The target was a putative HTH-type transcriptional regulator from Rhodobacterales, possibly a single domain of it: MSADQVTDTEFDIPLQQMVTFRLSRIHAKLNAQAARILKETAGISLSQWRIFVMIETHGKITPAQIVKRTDFDKGQVSRTVKGMLKEGLIVVEGSESDQRSHTLEFTDKGYGLFQQARPAMRTRQTALLGSLTANERQVMFTAMDKLELAMEQIEEESRA

The starting design was an 86-residue minibinder: SKKEKELLDFIKELVNKPGVMKSLFLKLVGSKKLIEKLKENGIEISDDIDKEELEKIVEKYGDNFKKILYEFFKENPDILYDIAML

Predicted structure:
Amino acid sequence: MSADQVTDTEFDIPLQQMVTFRLSRIHAKLNAQAARILKETAGISLSQWRIFVMIETHGKITPAQIVKRTDFDKGQVSRTVKGMLKEGLIVVEGSESDQRSHTLEFTDKGYGLFQQARPAMRTRQTALLGSLTANERQVMFTAMDKLELAMEQIEEESRA
Amino acid sequence: SKKEKELLDFIKELVNKPGVMKSLFLKLVGSKKLIEKLKENGIEISDDIDKEELEKIVEKYGDNFKKILYEFFKENPDILYDIAML
Repeated sequence: MSADQVTDTEFDIPLQQMVTFRLSRIHAKLNAQAARILKETAGISLSQWRIFVMIETHGKITPAQIVKRTDFDKGQVSRTVKGMLKEGLIVVEGSESDQRSHTLEFTDKGYGLFQQARPAMRTRQTALLGSLTANERQVMFTAMDKLELAMEQIEEESRA
Repeated sequence: SKKEKELLDFIKELVNKPGVMKSLFLKLVGSKKLIEKLKENGIEISDDIDKEELEKIVEKYGDNFKKILYEFFKENPDILYDIAML
């Protein structure tokens, strides 16, 4: 092995790539697994599940509020809601005077599918979180906070 | 139970992380149960609140706001599980 300083320089580059690569891979795997479970249990997509969760949590919610309160893509939310309306999974209720206040609500069919998928999704979440110790979760939160701060600093420097 | 204790410890961790707390609350604003819980504690919000208005409320009420969210999730663990899979 040549000089340690040459190895350290090369290691810094691969280490940075390993962190963001691992986060991206885990994120993709989590979404793929959720999508598979949702399809198997209720024949719904991950995007549809997310709309259902927002409706269940709020009782009633507009598509604009979904986008505003989440990091979900506006175009994807719009397309998913349109498909869910066409398939009779949700309905629009609302103020006749203000289309922006038109809220989404479950149909009986949509709620049935949500309830079919919900237990398996909760069992999965419990198993995933249960695989980590409390200390491991705390360290992960701290590390994620640091990464988010670094991203904000990069954005600040880009604007300067 | 062990699972219950782990859930309560997790909720405590979340509400003590200001950025995470604000993001989580934004996903829940407009929840009928949350609005009722806040009203019981003297905090009224519209279901139309945006991120900037939320930040002002969180700053205004500080640690009292953390306490309210902790109690809310403790009383409504299903909500926390549901939003974890968004």

The site was mostly helical. The binder's C-terminal end lay against the target's Trp49, Arg50, Val53, Met54 and Phe72, while aspartates in its last helix paired with the target's Arg118 and Arg122. Its second helix and loops met target residues around Thr57, His58 and Arg69, and its first helix reached the target's Phe141.

All structures here were computed, so every effect on binding is a prediction, not a measurement. Substitutions were made in the binder, each time on the working design, meaning the best one so far.

## Design 1: positions 3 and 84

Lysine 3 was changed to glutamate and alanine 84 to serine. Lys3, in the first helix, had no steady contact, and Ala84, in the last helix, grazed the target's Gln125. Predicted affinity was higher, and this became the working design.

Neither new residue added a contact. Elsewhere, the binder's Asp78 gained a salt bridge to the target's Arg118, while some backbone hydrogen bonds were lost. The contacts did not clearly explain the gain.

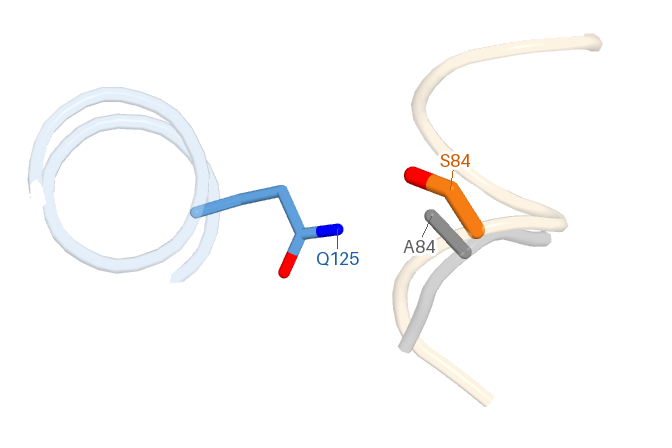
Alanine 84 to serine beside the target's Gln125, with the old side chain gray, the new one orange and the target blue. Only one of the repeated predictions is pictured each time, with dashes for its possible hydrogen bonds; the description keeps to bonds found in a majority of the models.

## Design 2: positions 28 and 30

This design combined leucine 28 to tyrosine, in the second helix, with glycine 30 to serine, in the following loop. Both old residues brushed the target's His58, and the glycine also its Arg69. The modelled interaction got weaker, and the pair was dropped.

Neither new residue could be placed reliably, so there were no contacts to interpret.

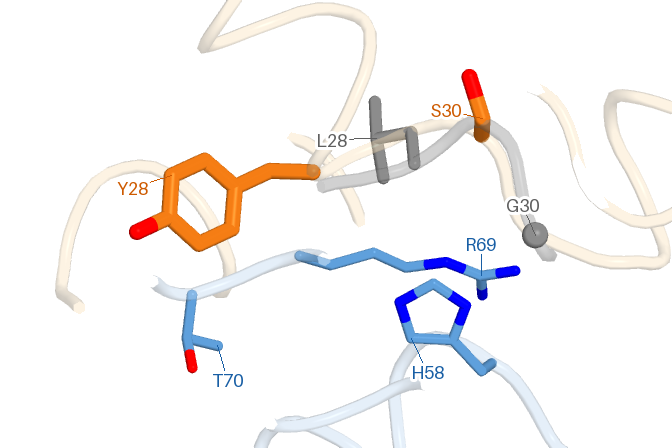
Leucine 28 to tyrosine and glycine 30 to serine, laid onto the earlier design's pose, with the target's His58, Arg69 and Thr70.

## Design 3: positions 17 and 85

The substitutions were lysine 17 to leucine and methionine 85 to serine. Lys17, in a loop, had hydrogen-bonded to the target's Thr142. Met85, in the last helix, had rested against the target's Trp49, Met121, Arg122 and Gln125, with a backbone hydrogen bond to the tryptophan. Predicted affinity rose, and both were kept.

Leu17 lay against the target's Gln138 and Phe141, and Ser85 hydrogen-bonded to its Trp49. The binder's Phe10 and Glu13 also engaged the target's Leu129 and Arg137, respectively. Leucine plausibly suited the aromatic surface, and the small serine may have let the binder settle differently.

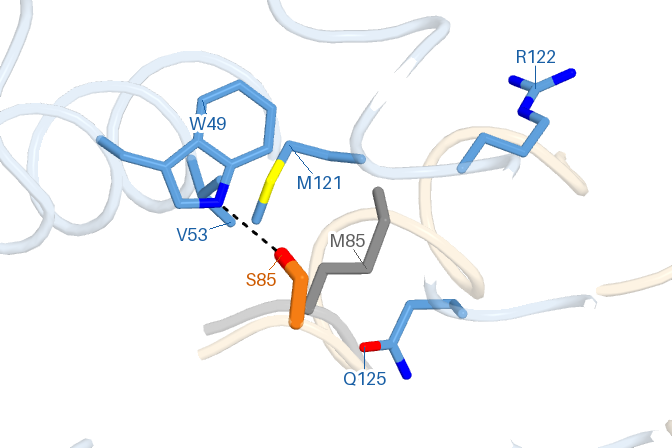
Methionine 85 to serine among the target's Trp49, Val53, Met121, Arg122 and Gln125.

## Design 4: position 6

Glutamate 6, a first-helix residue without a consistent partner on the target, was changed to leucine. The modelled interaction strengthened, and Leu6 joined the working design.

The leucine covered the target's Leu129 and Gly130, and the binder's Glu3 now reached the target's Arg122 and Thr126. A nonpolar side chain probably buried a patch that offered a carboxylate little.

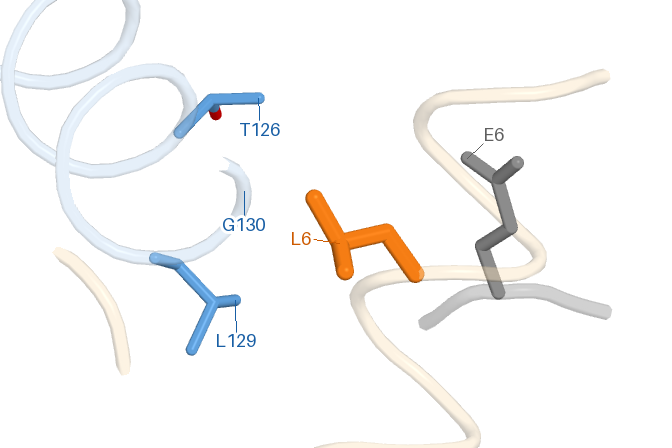
Glutamate 6 to leucine near the target's Thr126, Leu129 and Gly130.

## Design 5: positions 13 and 79

Two side chains were shortened: glutamate 13 to aspartate and isoleucine 79 to valine. Glu13, in the first helix, had touched the target's Ala134 and paired with its Arg137. Ile79, in the last helix, had skimmed the target's Thr57. Predicted affinity came out lower, so neither was kept.

Asp13 held the salt bridge but lost the alanine contact, and Val79 remained marginal. The binder's Glu3 and Phe10 also lost contacts, suggesting a less well seated first helix, although neither substitution was tested alone.

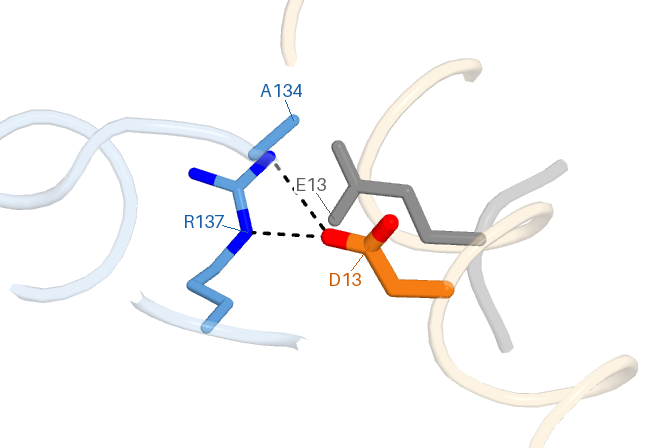
Glutamate 13 to aspartate with the target's Ala134 and Arg137.

## Design 6: positions 10 and 20

Phenylalanine 10 was changed to leucine and valine 20 to methionine. Phe10 had lain against the target's Leu129 and Arg137, and Val20, in the second helix, against its Phe141. Predicted affinity was about the same, and the working design stood.

Both replacements kept the same partners, which suggested that these positions tolerated different hydrophobic shapes.

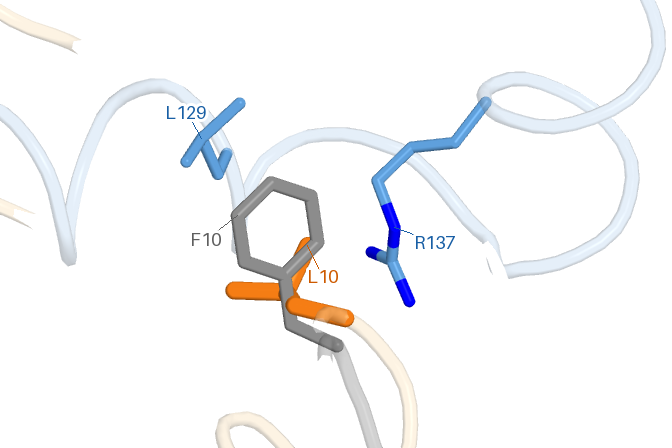
Phenylalanine 10 to leucine beside the target's Leu129 and Arg137.

## Design 7: position 85

Serine 85, which hydrogen-bonded to the target's Trp49, was changed back to methionine. The modelled interaction became far weaker, and serine stayed.

Met85 touched the target's Met121 and Gln125, but the bond to the tryptophan was gone. With the position isolated, the likely reading was that a small hydrogen-bonding residue was worth more here than added nonpolar bulk.

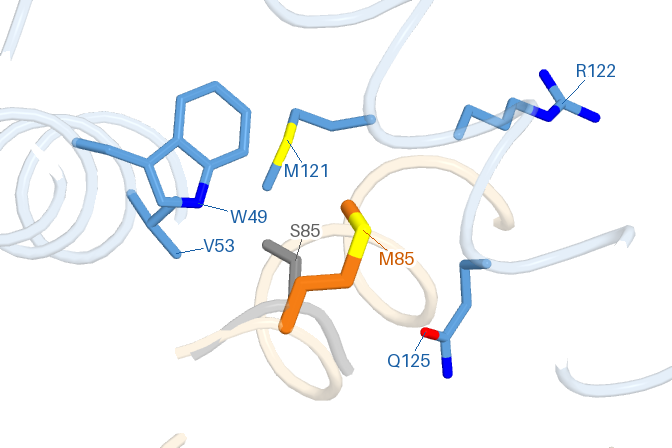
Serine 85 to methionine among the target's Trp49, Val53, Met121, Arg122 and Gln125.

## Design 8: position 10

Phenylalanine 10 to proline replaced the ring lying on the target's Leu129 and Arg137. Predicted affinity fell, and the substitution was discarded.

Pro10 made no lasting contact, and the binder's nearby Glu3 and Leu6 lost their hold on the target's Arg122 and Leu129, respectively. Proline lacks the amide hydrogen that a helix uses, so it may have distorted the first helix as well as removing hydrophobic surface.

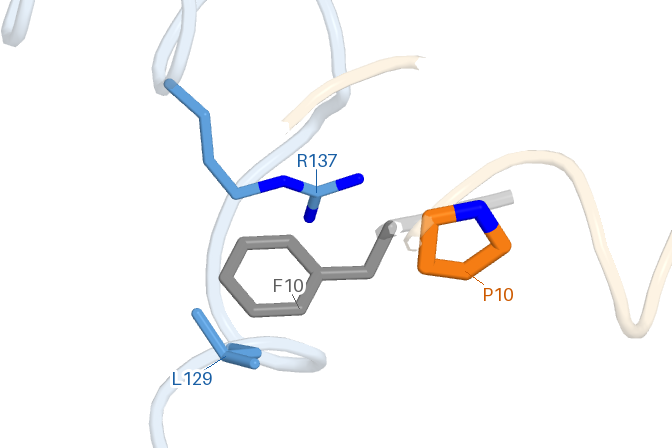
Phenylalanine 10 to proline with the target's Leu129 and Arg137.

## Design 9: position 82

In the last helix, aspartate 82 was changed to leucine. The aspartate had touched the target's Val53 and formed a salt bridge with its Arg118. The modelled interaction was essentially unchanged, and Asp82 was retained.

Leu82 nestled among the target's Trp49, Val53, Glu56, Thr57 and Phe114, while the binder's Asp78 paired with the arginine. The new packing may have only balanced what the aspartate had supplied.

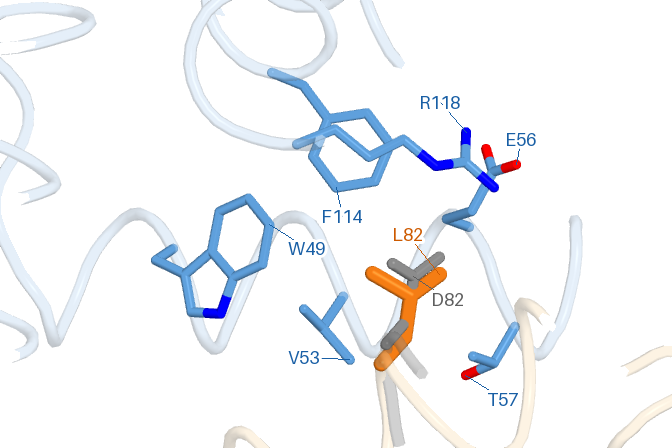
Aspartate 82 to leucine among the target's Trp49, Val53, Glu56, Thr57, Phe114 and Arg118.

## Design 10: position 28

Leucine 28 to tyrosine was now made alone. The leucine had been in glancing contact with the target's Thr57 and His58. The result was lower predicted affinity, leaving the working design as it was.

Tyr28 reached the target's Thr70, and the binder's Asp47 lost its backbone hydrogen bond to the target's Arg69. Accommodating the large ring may have shifted this side of the binder.

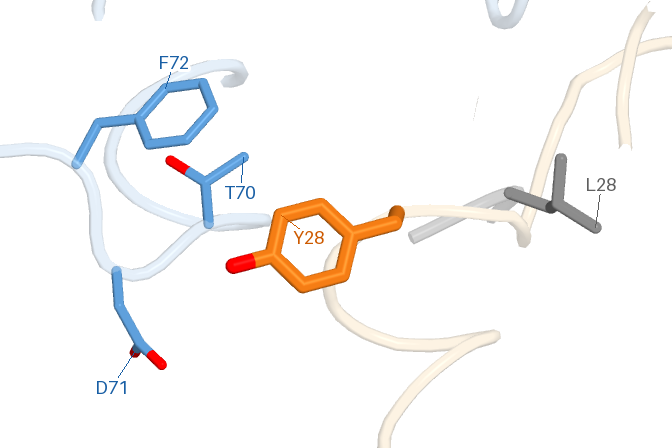
Leucine 28 to tyrosine, with the old binder laid onto the new pose, near the target's Thr70, Asp71 and Phe72.

## Design 11: positions 81 and 86

Tyrosine 81 to glutamate was paired with leucine 86 to glutamine. Tyr81, in the last helix, had leaned on the target's Arg122 and Gln125, and the terminal Leu86 on its Arg50, Val53 and Phe72. Predicted affinity was far lower, and both were rejected.

Glu81 formed a salt bridge with the target's Arg122 but left its Gln125. Gln86 added a hydrogen bond to the backbone of the target's Arg50 but left its Phe72. The new polar bonds probably failed to repay the lost packing, though the cost could not be divided between the substitutions.

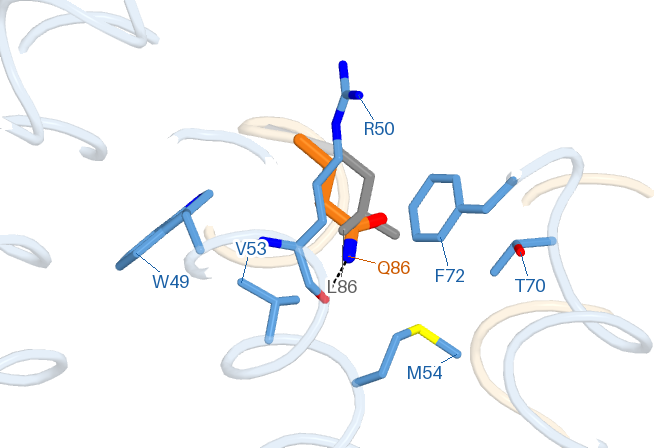
Leucine 86 to glutamine among the target's Trp49, Arg50, Val53, Met54, Thr70 and Phe72.

## Design 12: positions 27 and 31

Lysine 27, in the second helix, was changed to leucine, and serine 31, in the next loop, to threonine. Both had made backbone hydrogen bonds to the target's His58, and the serine also bonded to the backbone of its Thr57. The modelled interaction held about level, and neither was carried forward.

Leu27 kept its backbone bond and reached the target's Met54, whereas Thr31 lost the serine's bonds. A gain and a loss may have cancelled.

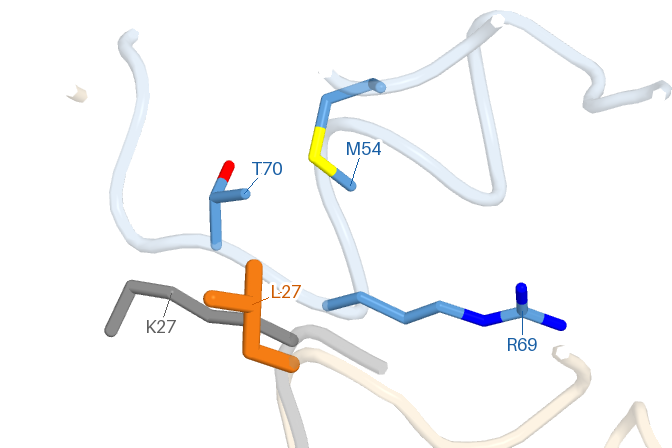
Lysine 27 to leucine near the target's Met54, Arg69 and Thr70.

## Design 13: positions 3 and 28

The substitutions were glutamate 3 to glutamine and leucine 28 to lysine. Glu3 had paired with the target's Arg122 and touched its Thr126, while Leu28 had grazed its Thr57 and His58. The modelled interaction weakened, and the pair was set aside.

Gln3 lost the salt bridge. Lys28 made a backbone hydrogen bond to the target's His58 as the binder's Lys27 lost its own. Making the binder more positive may have been unfavorable at this arginine-rich site, but either substitution could have been responsible.

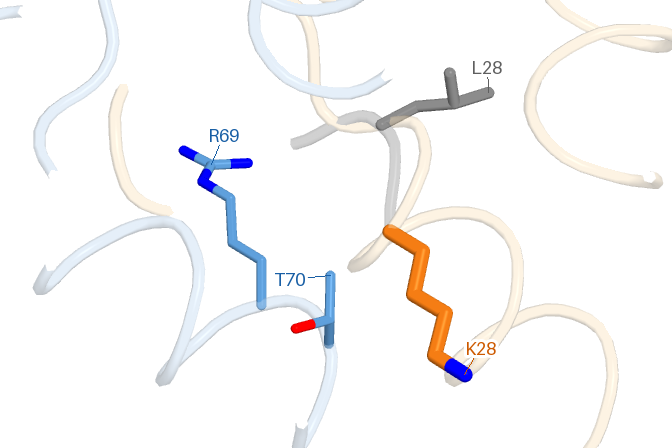
Leucine 28 to lysine, with the old binder laid onto the new pose, beside the target's Arg69 and Thr70.

## Design 14: positions 29 and 86

Valine 29 was changed to tyrosine and leucine 86 to phenylalanine. The loop residue Val29 had made backbone hydrogen bonds to the target's His58 and Arg69, and Leu86 had sat against its Arg50, Val53 and Phe72. Predicted affinity dropped, and neither was adopted.

Tyr29 lay along the target's Arg69 but lost the histidine bond, while Phe86 added the target's Met54. One or both rings may have been too bulky, though the contacts gave no clear cause.

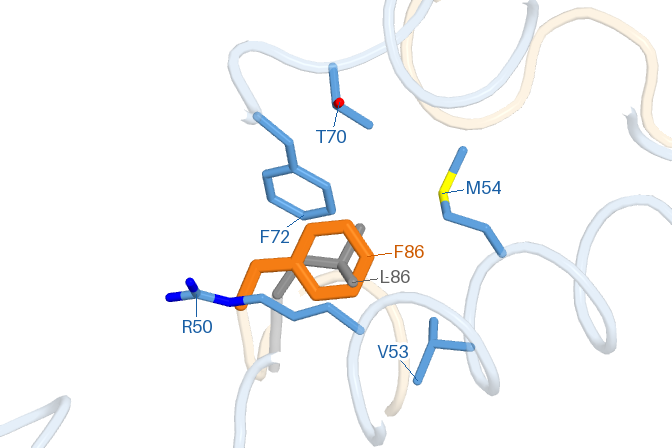
Leucine 86 to phenylalanine among the target's Arg50, Val53, Met54, Thr70 and Phe72.

## Design 15: positions 10, 20, 28 and 86

This design combined phenylalanine 10 to tyrosine, valine 20 to leucine, leucine 28 to isoleucine and leucine 86 to methionine. On the target, the old residues had met, in order, Leu129 and Arg137; Phe141; Thr57 and His58, lightly; and Arg50, Val53 and Phe72. The modelled interaction got stronger, and all four entered the working design.

Tyr10 kept only the target's Leu129, and Leu20 stayed on its Phe141. Ile28 sat more firmly on the target's Thr57, and Met86 added its Met54. Phenylalanine at position 86 had reached the same partners, so methionine's flexibility may have mattered, but no single substitution could be credited.

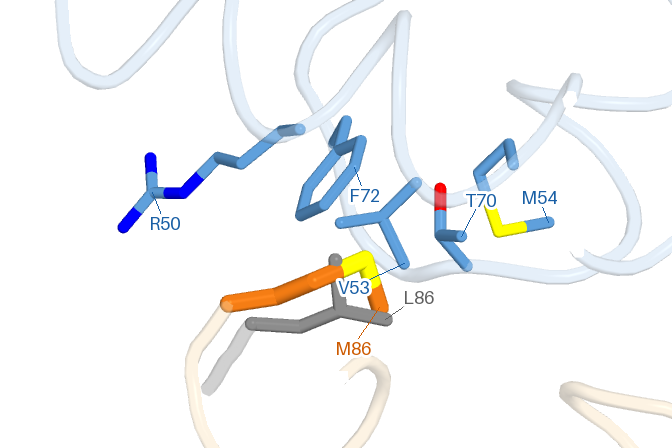
Leucine 86 to methionine among the target's Arg50, Val53, Met54, Thr70 and Phe72.

## Design 16: position 19

Glycine 19, in the second helix and without a stable target contact, was changed to asparagine. Predicted affinity was higher, and the substitution was kept.

Asn19 rested against the target's Asp145 and hydrogen-bonded to it. The amide probably supplied a donor for a carboxylate that glycine could not reach.

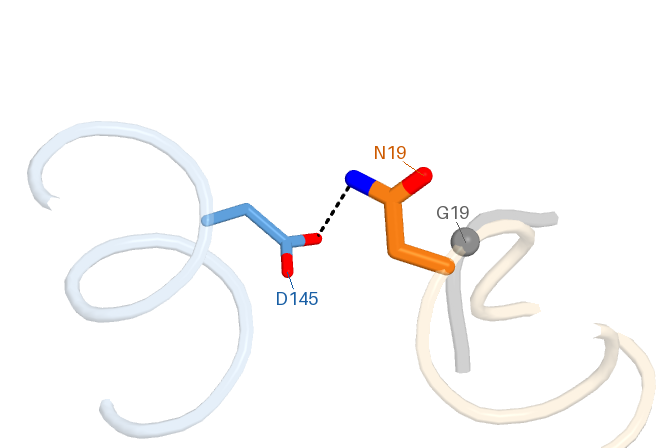
Glycine 19 to asparagine beside the target's Asp145.

## The resulting binder

Design 16 was the best overall, with far higher predicted affinity than the start and a confidently modelled interface: SKEEKLLLDYIKELVNLPNLMKSLFLKIVGSKKLIEKLKENGIEISDDIDKEELEKIVEKYGDNFKKILYEFFKENPDILYDISSM

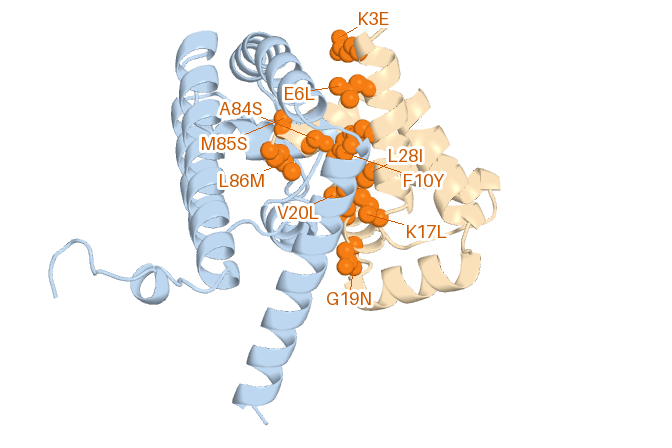
The whole final complex, with the target pale blue, the binder pale orange and the side chains that differ from the start as orange spheres.

## What the predictions favored

At the binder's C-terminal end, the predictions favored serine over methionine at position 85, hydrogen-bonded to the target's Trp49. They favored designs with a nonpolar, non-aromatic residue at 86, against the target's Val53 and Phe72, and with Tyr81 retained. The binder's Asp78 and Asp82 paired with the target's Arg122 and Arg118, although leucine was tolerated at 82.

Toward the N-terminus, the favored designs placed hydrophobic or aromatic side chains at positions 6 and 10 over the target's Leu129, and leucines at 17 and 20 on its Phe141. Polar partners surrounded them: glutamates at 3 and 13 for the target's Arg122 and Arg137, and asparagine at 19 for its Asp145. Position 28 did best as an aliphatic residue near the target's Thr57, amid backbone hydrogen bonds to its His58 and Arg69.

The clearest choices to avoid, by these predictions, were methionine at binder position 85, proline at 10 and tyrosine at 28. Paired substitutions also argued, less specifically, against glutamate at 81 with glutamine at 86, rings at 29 and 86, shorter side chains at 13 and 79, and a shift toward positive charge at 3 and 28.